A nanobody against a clostridial Spo0A homolog

The starting design is a nanobody that lies across two helices of its target and the strand between them. The target is a Stage 0 sporulation protein A homolog from Clostridia, possibly just one domain of it.

Target sequence: MKDPVILVAEDSKYMRTVIGMTIKGMGYNSLFFAADGFETIEKAILLKPDIITLDITIPKINGLDVIPEILEVSPSSIIIMVTAMHNQDIIKQAIKSGASDFIHKPFQKETLENVIRSHVQKISV

Starting nanobody: EVQLQESGGGLVQAGGSLRLSCAASGSVFSINEYGWYRQAPGKQREVVAVIQDNGETKYVDSVKGRFTISRDNAKNTVYLQMNSLKPEDTAVYYCNVNIFSPLLSQEWGKGTLVTVSS

Co-folded model of the target and the binder:
Amino acid sequence: MKDPVILVAEDSKYMRTVIGMTIKGMGYNSLFFAADGFETIEKAILLKPDIITLDITIPKINGLDVIPEILEVSPSSIIIMVTAMHNQDIIKQAIKSGASDFIHKPFQKETLENVIRSHVQKISV
Amino acid sequence: EVQLQESGGGLVQAGGSLRLSCAASGSVFSINEYGWYRQAPGKQREVVAVIQDNGETKYVDSVKGRFTISRDNAKNTVYLQMNSLKPEDTAVYYCNVNIFSPLLSQEWGKGTLVTVSS
């Protein structure tokens, strides 16, 4: 059974822990972390992740600007934005840049689990 | 509170080898991953290699076949064996850990300089 490679790009220790523990609780063990936009791009190159959870407000490179850089180096990565923002223009911009899904903060653990599971099923054939 | 102690840097001729070490001490509970990163003068920091708690390794393409990351869990130590060194490998090398204790924290070493002369 393939263990999807998951990169969590989040600068908040609390949010990294919540997302990371949720993913481990789902039984996924190929789990990596990035705390800024530069590290996110470097790990996308290194890991070619199946799934990336990406905070829009990640430091150094804005999360919206990171999306096209990730897809340049890892075009098959599924990017799930994690945002406290409800602005439809930002959501439209992220979709136009290649984001596959969104999770709004604050979120229930089940919401994150369902979104990730949904996209993992799309990878497995 | 985890502290990282790097060693093994220095000056070496092109084609030579060095072995970097990084020992983690303190409240080492659950290390999710070790990593080696490097930063050349005037450039962005880049990841070189990572090793997961399950032993899985990944390398940046520029070092594949030349560098080997390994870990000794009994000593809480990560190593980077660097063979066939090139002048473009010249950088400050940093070790990094991602630890659950109880929040996921990322801890960095202070760096060790590797200089490869042509």

Numbering runs sequentially along each chain, with no antibody scheme applied. All structures here are predicted, and every outcome is computed from them rather than measured.

The binder's CDR3 loop rests against target Lys13, Arg16, Thr17, Met21 and Phe33. CDR2 covers target Phe32, Leu46 and Leu47, while binder Glu33, in CDR1, forms a salt bridge with target Lys43. Each step mutates the best design so far, called the parent, and is compared with it.

Step 1 changes binder Asn32 to Met and Leu103 to Tyr. The asparagine hydrogen-bonds to target Lys24, and the leucine lies against target Lys13 and Thr17. The prediction is essentially unchanged, so the parent stays. Methionine keeps touching Lys24 without the hydrogen bond, and tyrosine trades Thr17 for target Tyr14, apparently an even exchange overall.

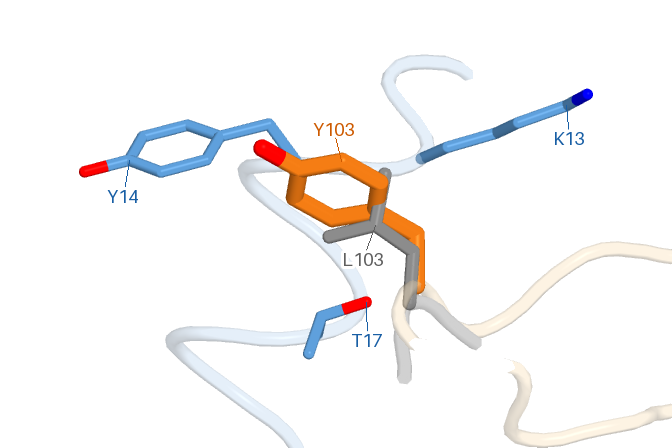
Leu103 to Tyr near target Lys13, Tyr14 and Thr17, with the old side chain gray, the new one orange and target residues blue. Dashes in these pictures mark polar contacts in a single prediction; some don't hold up in repeat predictions, and the text doesn't count them.

Step 2 takes binder Tyr59 to Ile and Leu103 to Thr. Tyr59, in CDR2, only grazes target Leu46, while Leu103 meets target Lys13 and Thr17. The pair comes out behind in the prediction and is dropped. No reliable pose emerges, though threonine may be too short to replace leucine's packing.

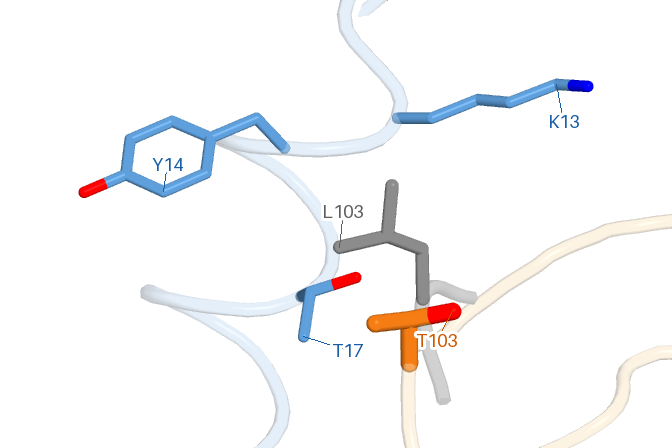
Leu103 to Thr, with target Lys13, Tyr14 and Thr17.

Step 3 revisits those positions and their contacts, with binder Tyr59 to Phe and Leu103 to Met. Conservative as they are, the mutations are predicted to destabilize the complex, and neither is kept. The pose is again too uncertain to show why.

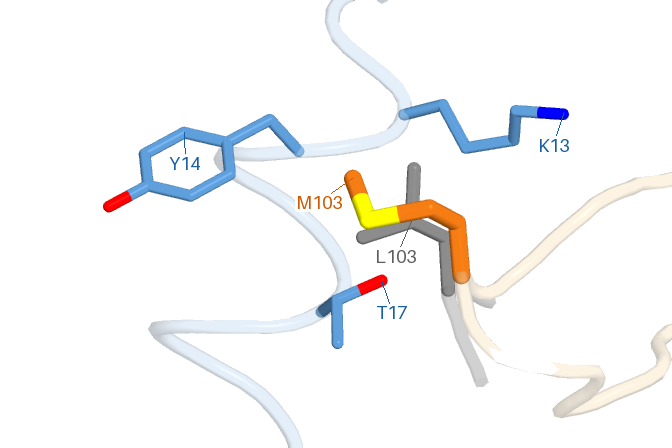
Leu103 to Met beside target Lys13, Tyr14 and Thr17.

In step 4, binder Asn98 to Asp accompanies Leu103 to Phe. Asn98, in CDR3, brushes target Phe33 and Lys43. This variant falls far behind in the prediction and is discarded, with no dependable pose to inspect. Since tyrosine was tolerated at 103, the new charge at 98 is a plausible suspect, but it is not tested alone.

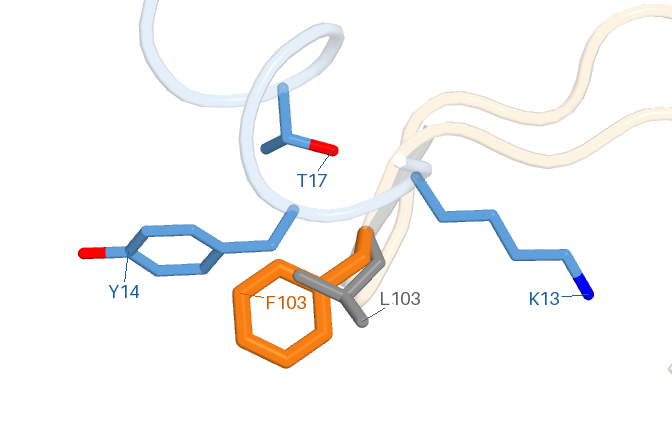
Leu103 to Phe, shown with target Lys13, Tyr14 and Thr17.

Step 5 makes binder Leu104 to Ile and Gln106 to Ile, both in CDR3. Leu104 packs against target Arg16, Thr17 and Phe33, with backbone hydrogen bonds to the first two, and Gln106 hydrogen-bonds to target Glu39. The pair is predicted to stabilize the complex greatly and becomes the parent. Ile104 keeps the old contacts and adds target Met21, while Ile106 settles against target Arg16, Phe33, Ala34 and Ala35. Elsewhere, binder Arg45 gains a salt bridge to target Glu42, and binder Tyr37 and Gln52 lose hydrogen bonds. Broader nonpolar packing probably outweighs those losses.

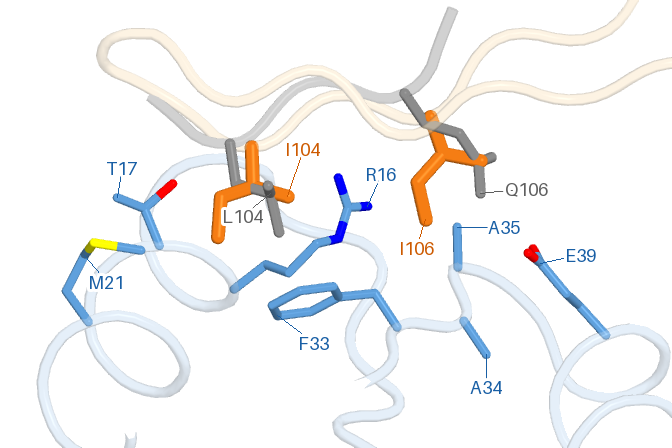
Leu104 to Ile and Gln106 to Ile among target Arg16, Thr17, Met21, Phe33, Ala34, Ala35 and Glu39.

Step 6 alters both residues on that patch around target Arg16 and Phe33: binder Ile104 to Pro and Ile106 to Val. The result comes out far behind in the prediction, so the isoleucines remain. No trustworthy pose is found. Proline lacks an amide hydrogen and constrains the backbone, which could disrupt the hydrogen bonding at 104, and valine offers less surface.

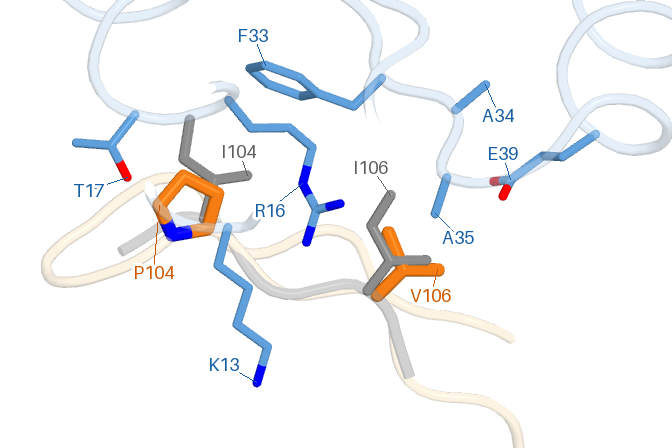
Ile104 to Pro and Ile106 to Val, with target Arg16, Thr17, Phe33 and their neighbors.

Step 7 turns to CDR1, with binder Ser30 to Thr and Asn32 to Leu. Ser30 has no consistent target contact, and Asn32 in this parent only skims target Phe33. The variant comes out ahead in the prediction and is carried forward. Thr30 still makes no lasting contact and Leu32 still just skims Phe33, so the contacts leave the gain unexplained.

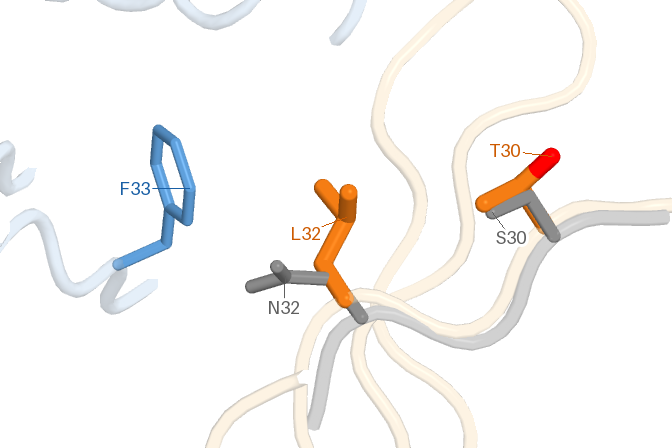
Ser30 to Thr and Asn32 to Leu, with target Phe33.

Step 8 pairs binder Leu32 to Met with Lys58 to Leu. Leu32 lightly touches target Phe33, and Lys58, in CDR2, lies on target Leu46 and Leu47. Predicted stability holds level, and the parent stands. Met32 packs more fully on Phe33, while Leu58 exchanges Leu47 for target Phe32. Lysine may be serving mainly through its hydrocarbon stem, which leucine can imitate.

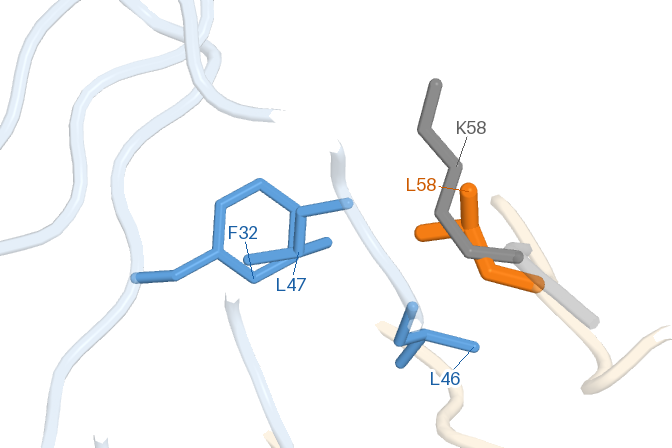
Lys58 to Leu near target Phe32, Leu46 and Leu47.

Step 9 introduces binder Asn54 to Gly and Ser105 to Val. Asn54, in CDR2, makes no regular contact, and Ser105 touches target Lys13. The prediction hardly moves, and neither mutation is retained. Glycine stays clear of the target and valine meets the same lysine, suggesting that little depends on either side chain.

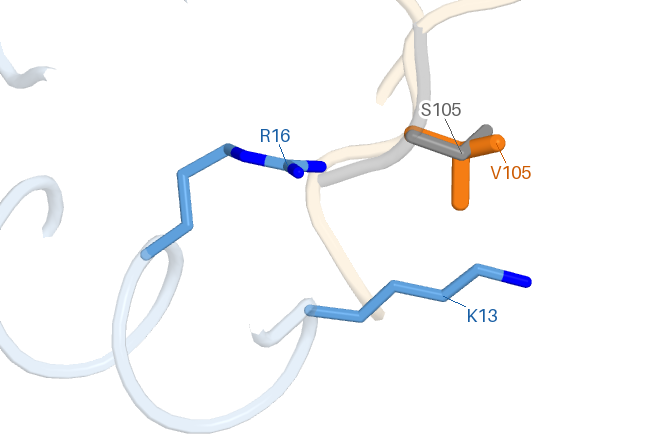
Ser105 to Val, with target Lys13 and Arg16.

Step 10 changes binder Gln52 to Asn and Glu56 to Val in CDR2. Gln52 rests on target Phe32, and Glu56 grazes target Ser30. Together they are predicted to stabilize the complex, giving a new parent. Asn52 keeps Phe32 and restores the hydrogen bonds to the backbone of target Asn29 and Leu31 lost in step 5. Val56 packs on Ser30 and Phe32. Binder Leu32 and Glu33 also engage the target strand more closely, although binder Ile106 loses target Phe33 and Ala34. A snugger fit along the strand is the likely benefit.

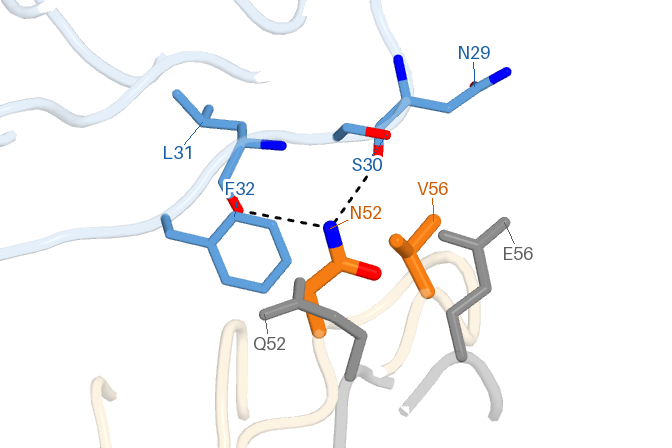
Gln52 to Asn and Glu56 to Val beside target Asn29, Ser30, Leu31 and Phe32.

Step 11 tries binder Val50 to Thr and Lys58 to Asn. Val50, in CDR2, contacts target Phe32 and Leu46, while Lys58 covers target Leu46 and Leu47. The prediction puts this pair far behind, and it is set aside. Asn58 still reaches both leucines, but Thr50 loses Phe32, and binder Asn52 loses its bond to target Leu31. Short polar groups probably suit this hydrophobic patch poorly.

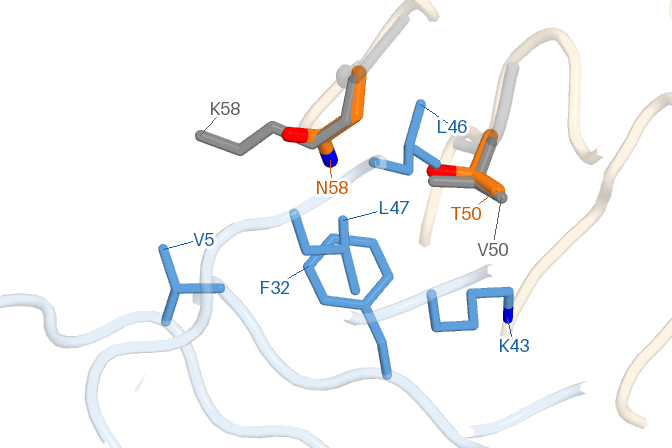
Val50 to Thr and Lys58 to Asn, with target Phe32, Lys43, Leu46 and Leu47.

Step 12 combines binder Ile104 to Leu, a reversion, with Ser105 to Thr. Ile104 contacts target Arg16, Thr17, Met21 and Phe33, and Ser105 contacts target Lys13. The variant comes out behind in the prediction and is not kept. The same target residues are touched, so the contacts give no explanation. Valine's acceptance at 105 hints that isoleucine's shape at 104 matters.

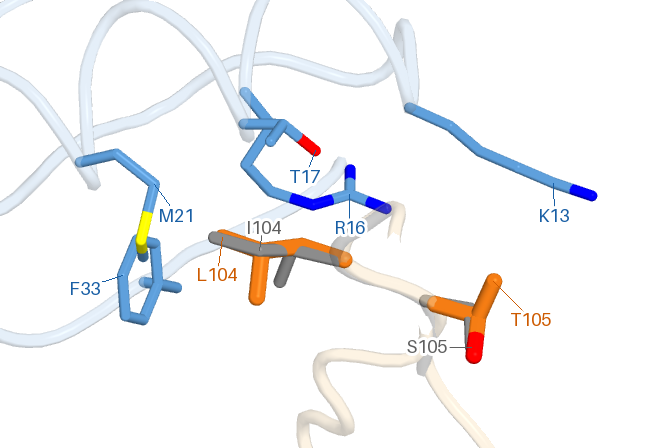
Ile104 to Leu and Ser105 to Thr near target Lys13, Arg16, Thr17, Met21 and Phe33.

Step 13 makes binder Val50 to Gln and Lys58 to Trp, over the patch of target Phe32, Leu46 and Leu47. A large destabilization is predicted, and the parent stays. Both new residues pack there, and some contacts appear elsewhere, but binder Glu33, Tyr37 and Asn52 each lose a hydrogen bond. The added bulk may push the binder out of register.

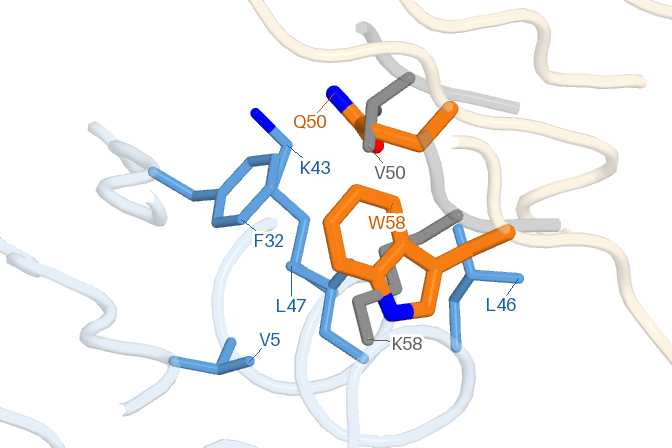
Val50 to Gln and Lys58 to Trp, with target Phe32, Lys43, Leu46 and Leu47.

Step 14 brings binder Asn52 to Ser and Ile104 to Arg. Asn52 bonds to the backbone of target Asn29 and Leu31, and Ile104 sits among target Arg16, Thr17, Met21 and Phe33. The pair lands far behind in the prediction and is dropped. Ser52 loses both hydrogen bonds, while Arg104 gives up isoleucine's contacts for a backbone bond to target Lys13. Neighboring CDR3 packing is lost too. Serine is probably too short, and arginine ill suited to a largely nonpolar site beside Arg16.

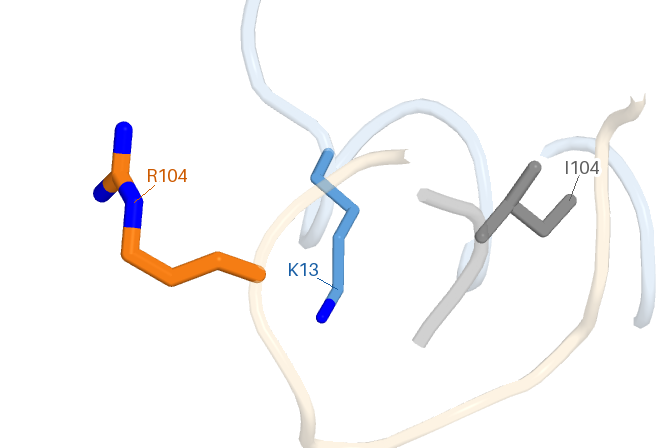
Ile104 to Arg with target Lys13, the old binder superimposed on the new pose.

In step 15 the mutations are binder Glu33 to Ser and Tyr59 to Arg. Glu33 packs on target Phe32, bonds to the backbone of target Phe33 and pairs with target Lys43, whereas Tyr59 brushes target Leu46. They are predicted to destabilize the complex and are left out. Arg59 stays peripheral, but Ser33 loses steady contact altogether, the likelier cause.

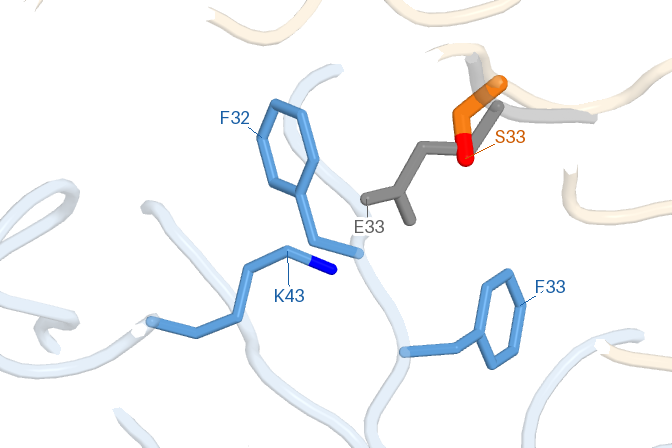
Glu33 to Ser near target Phe32, Phe33 and Lys43.

Step 16 changes binder Phe100 to Tyr and Ser105 to Met in CDR3. Phe100 lies on target Thr17 and Met21, and Ser105 on target Lys13. The variant ties with the parent in the prediction and does not replace it. Both residues keep their partners, so the extra hydroxyl and longer side chain seem to add little.

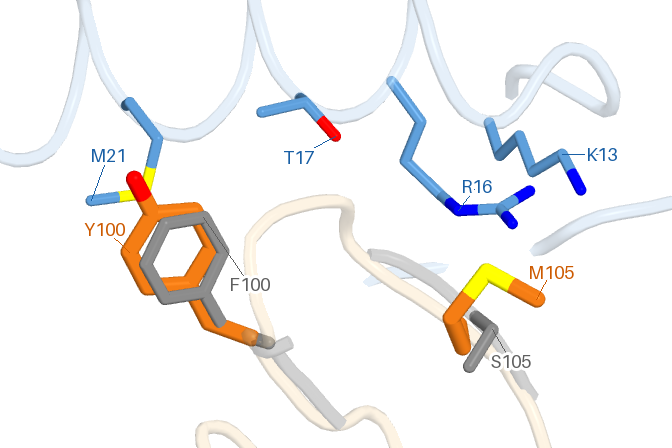
Phe100 to Tyr and Ser105 to Met, with target Lys13, Arg16, Thr17 and Met21.

Step 17 pairs binder Leu32 to Gly with Val50 to Arg. Leu32 now packs against target Phe33, and Val50 against target Phe32 and Leu46. The complex is predicted to be strongly destabilized, so the parent remains. Gly32 loses its contact, and Arg50 keeps valine's partners but brings positive charge close to target Lys43. Lost packing and repulsion may both contribute.

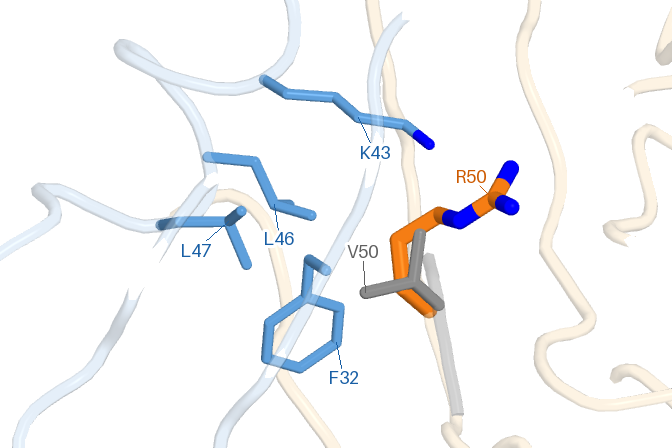
Val50 to Arg among target Phe32, Lys43, Leu46 and Leu47.

Step 18 makes binder Glu33 to Asp and Ile106 to Arg. Glu33 engages target Phe32, Phe33 and Lys43, and Ile106 touches target Arg16 and Ala35. This pair comes out behind in the prediction and is not adopted. Asp33 merely grazes Phe33, apparently too short to hold the salt bridge. Arg106 keeps its packing and pairs with target Glu39, but also approaches the like-charged Lys43.

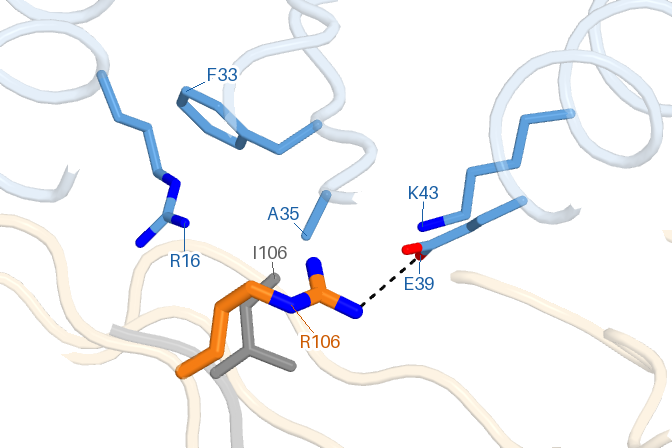
Ile106 to Arg, with target Arg16, Phe33, Ala35, Glu39 and Lys43.

The best design overall is the one from step 10, carrying Ser30 to Thr, Asn32 to Leu, Gln52 to Asn, Glu56 to Val, Leu104 to Ile and Gln106 to Ile. It comes out far ahead of the start in the prediction, with a confidently modelled interface.

Final nanobody: EVQLQESGGGLVQAGGSLRLSCAASGSVFTILEYGWYRQAPGKQREVVAVINDNGVTKYVDSVKGRFTISRDNAKNTVYLQMNSLKPEDTAVYYCNVNIFSPLISIEWGKGTLVTVSS

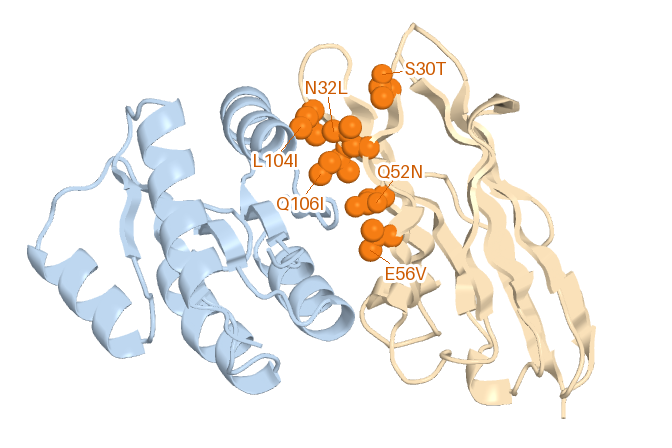
The final complex, with the target pale blue, the binder pale orange and side chains that differ from the start as orange spheres.

Because mutations came in pairs, preferences at single positions remain inferences. In CDR3, the predictions favor isoleucine at binder 104 and 106, covering the surface around target Arg16, Met21, Phe33 and Ala35, with the backbone at 104 free to hydrogen-bond. An aromatic ring suits binder 100, leucine or tyrosine serves at 103, and 105 is fairly permissive.

Along the target strand and the adjoining helix, they favor compact nonpolar residues at binder 50 and 56 over target Phe32, leucine or methionine at 32, and lysine or leucine at 58 against target Leu46. Two polar contacts appear to need the right reach: binder Asn52 to the target backbone, and binder Glu33 to target Lys43. The changes to avoid, going by these predictions, are polar or bulky residues at binder 50, proline or arginine at 104, shorter side chains at 33 and 52, and added positive charge near target Lys43.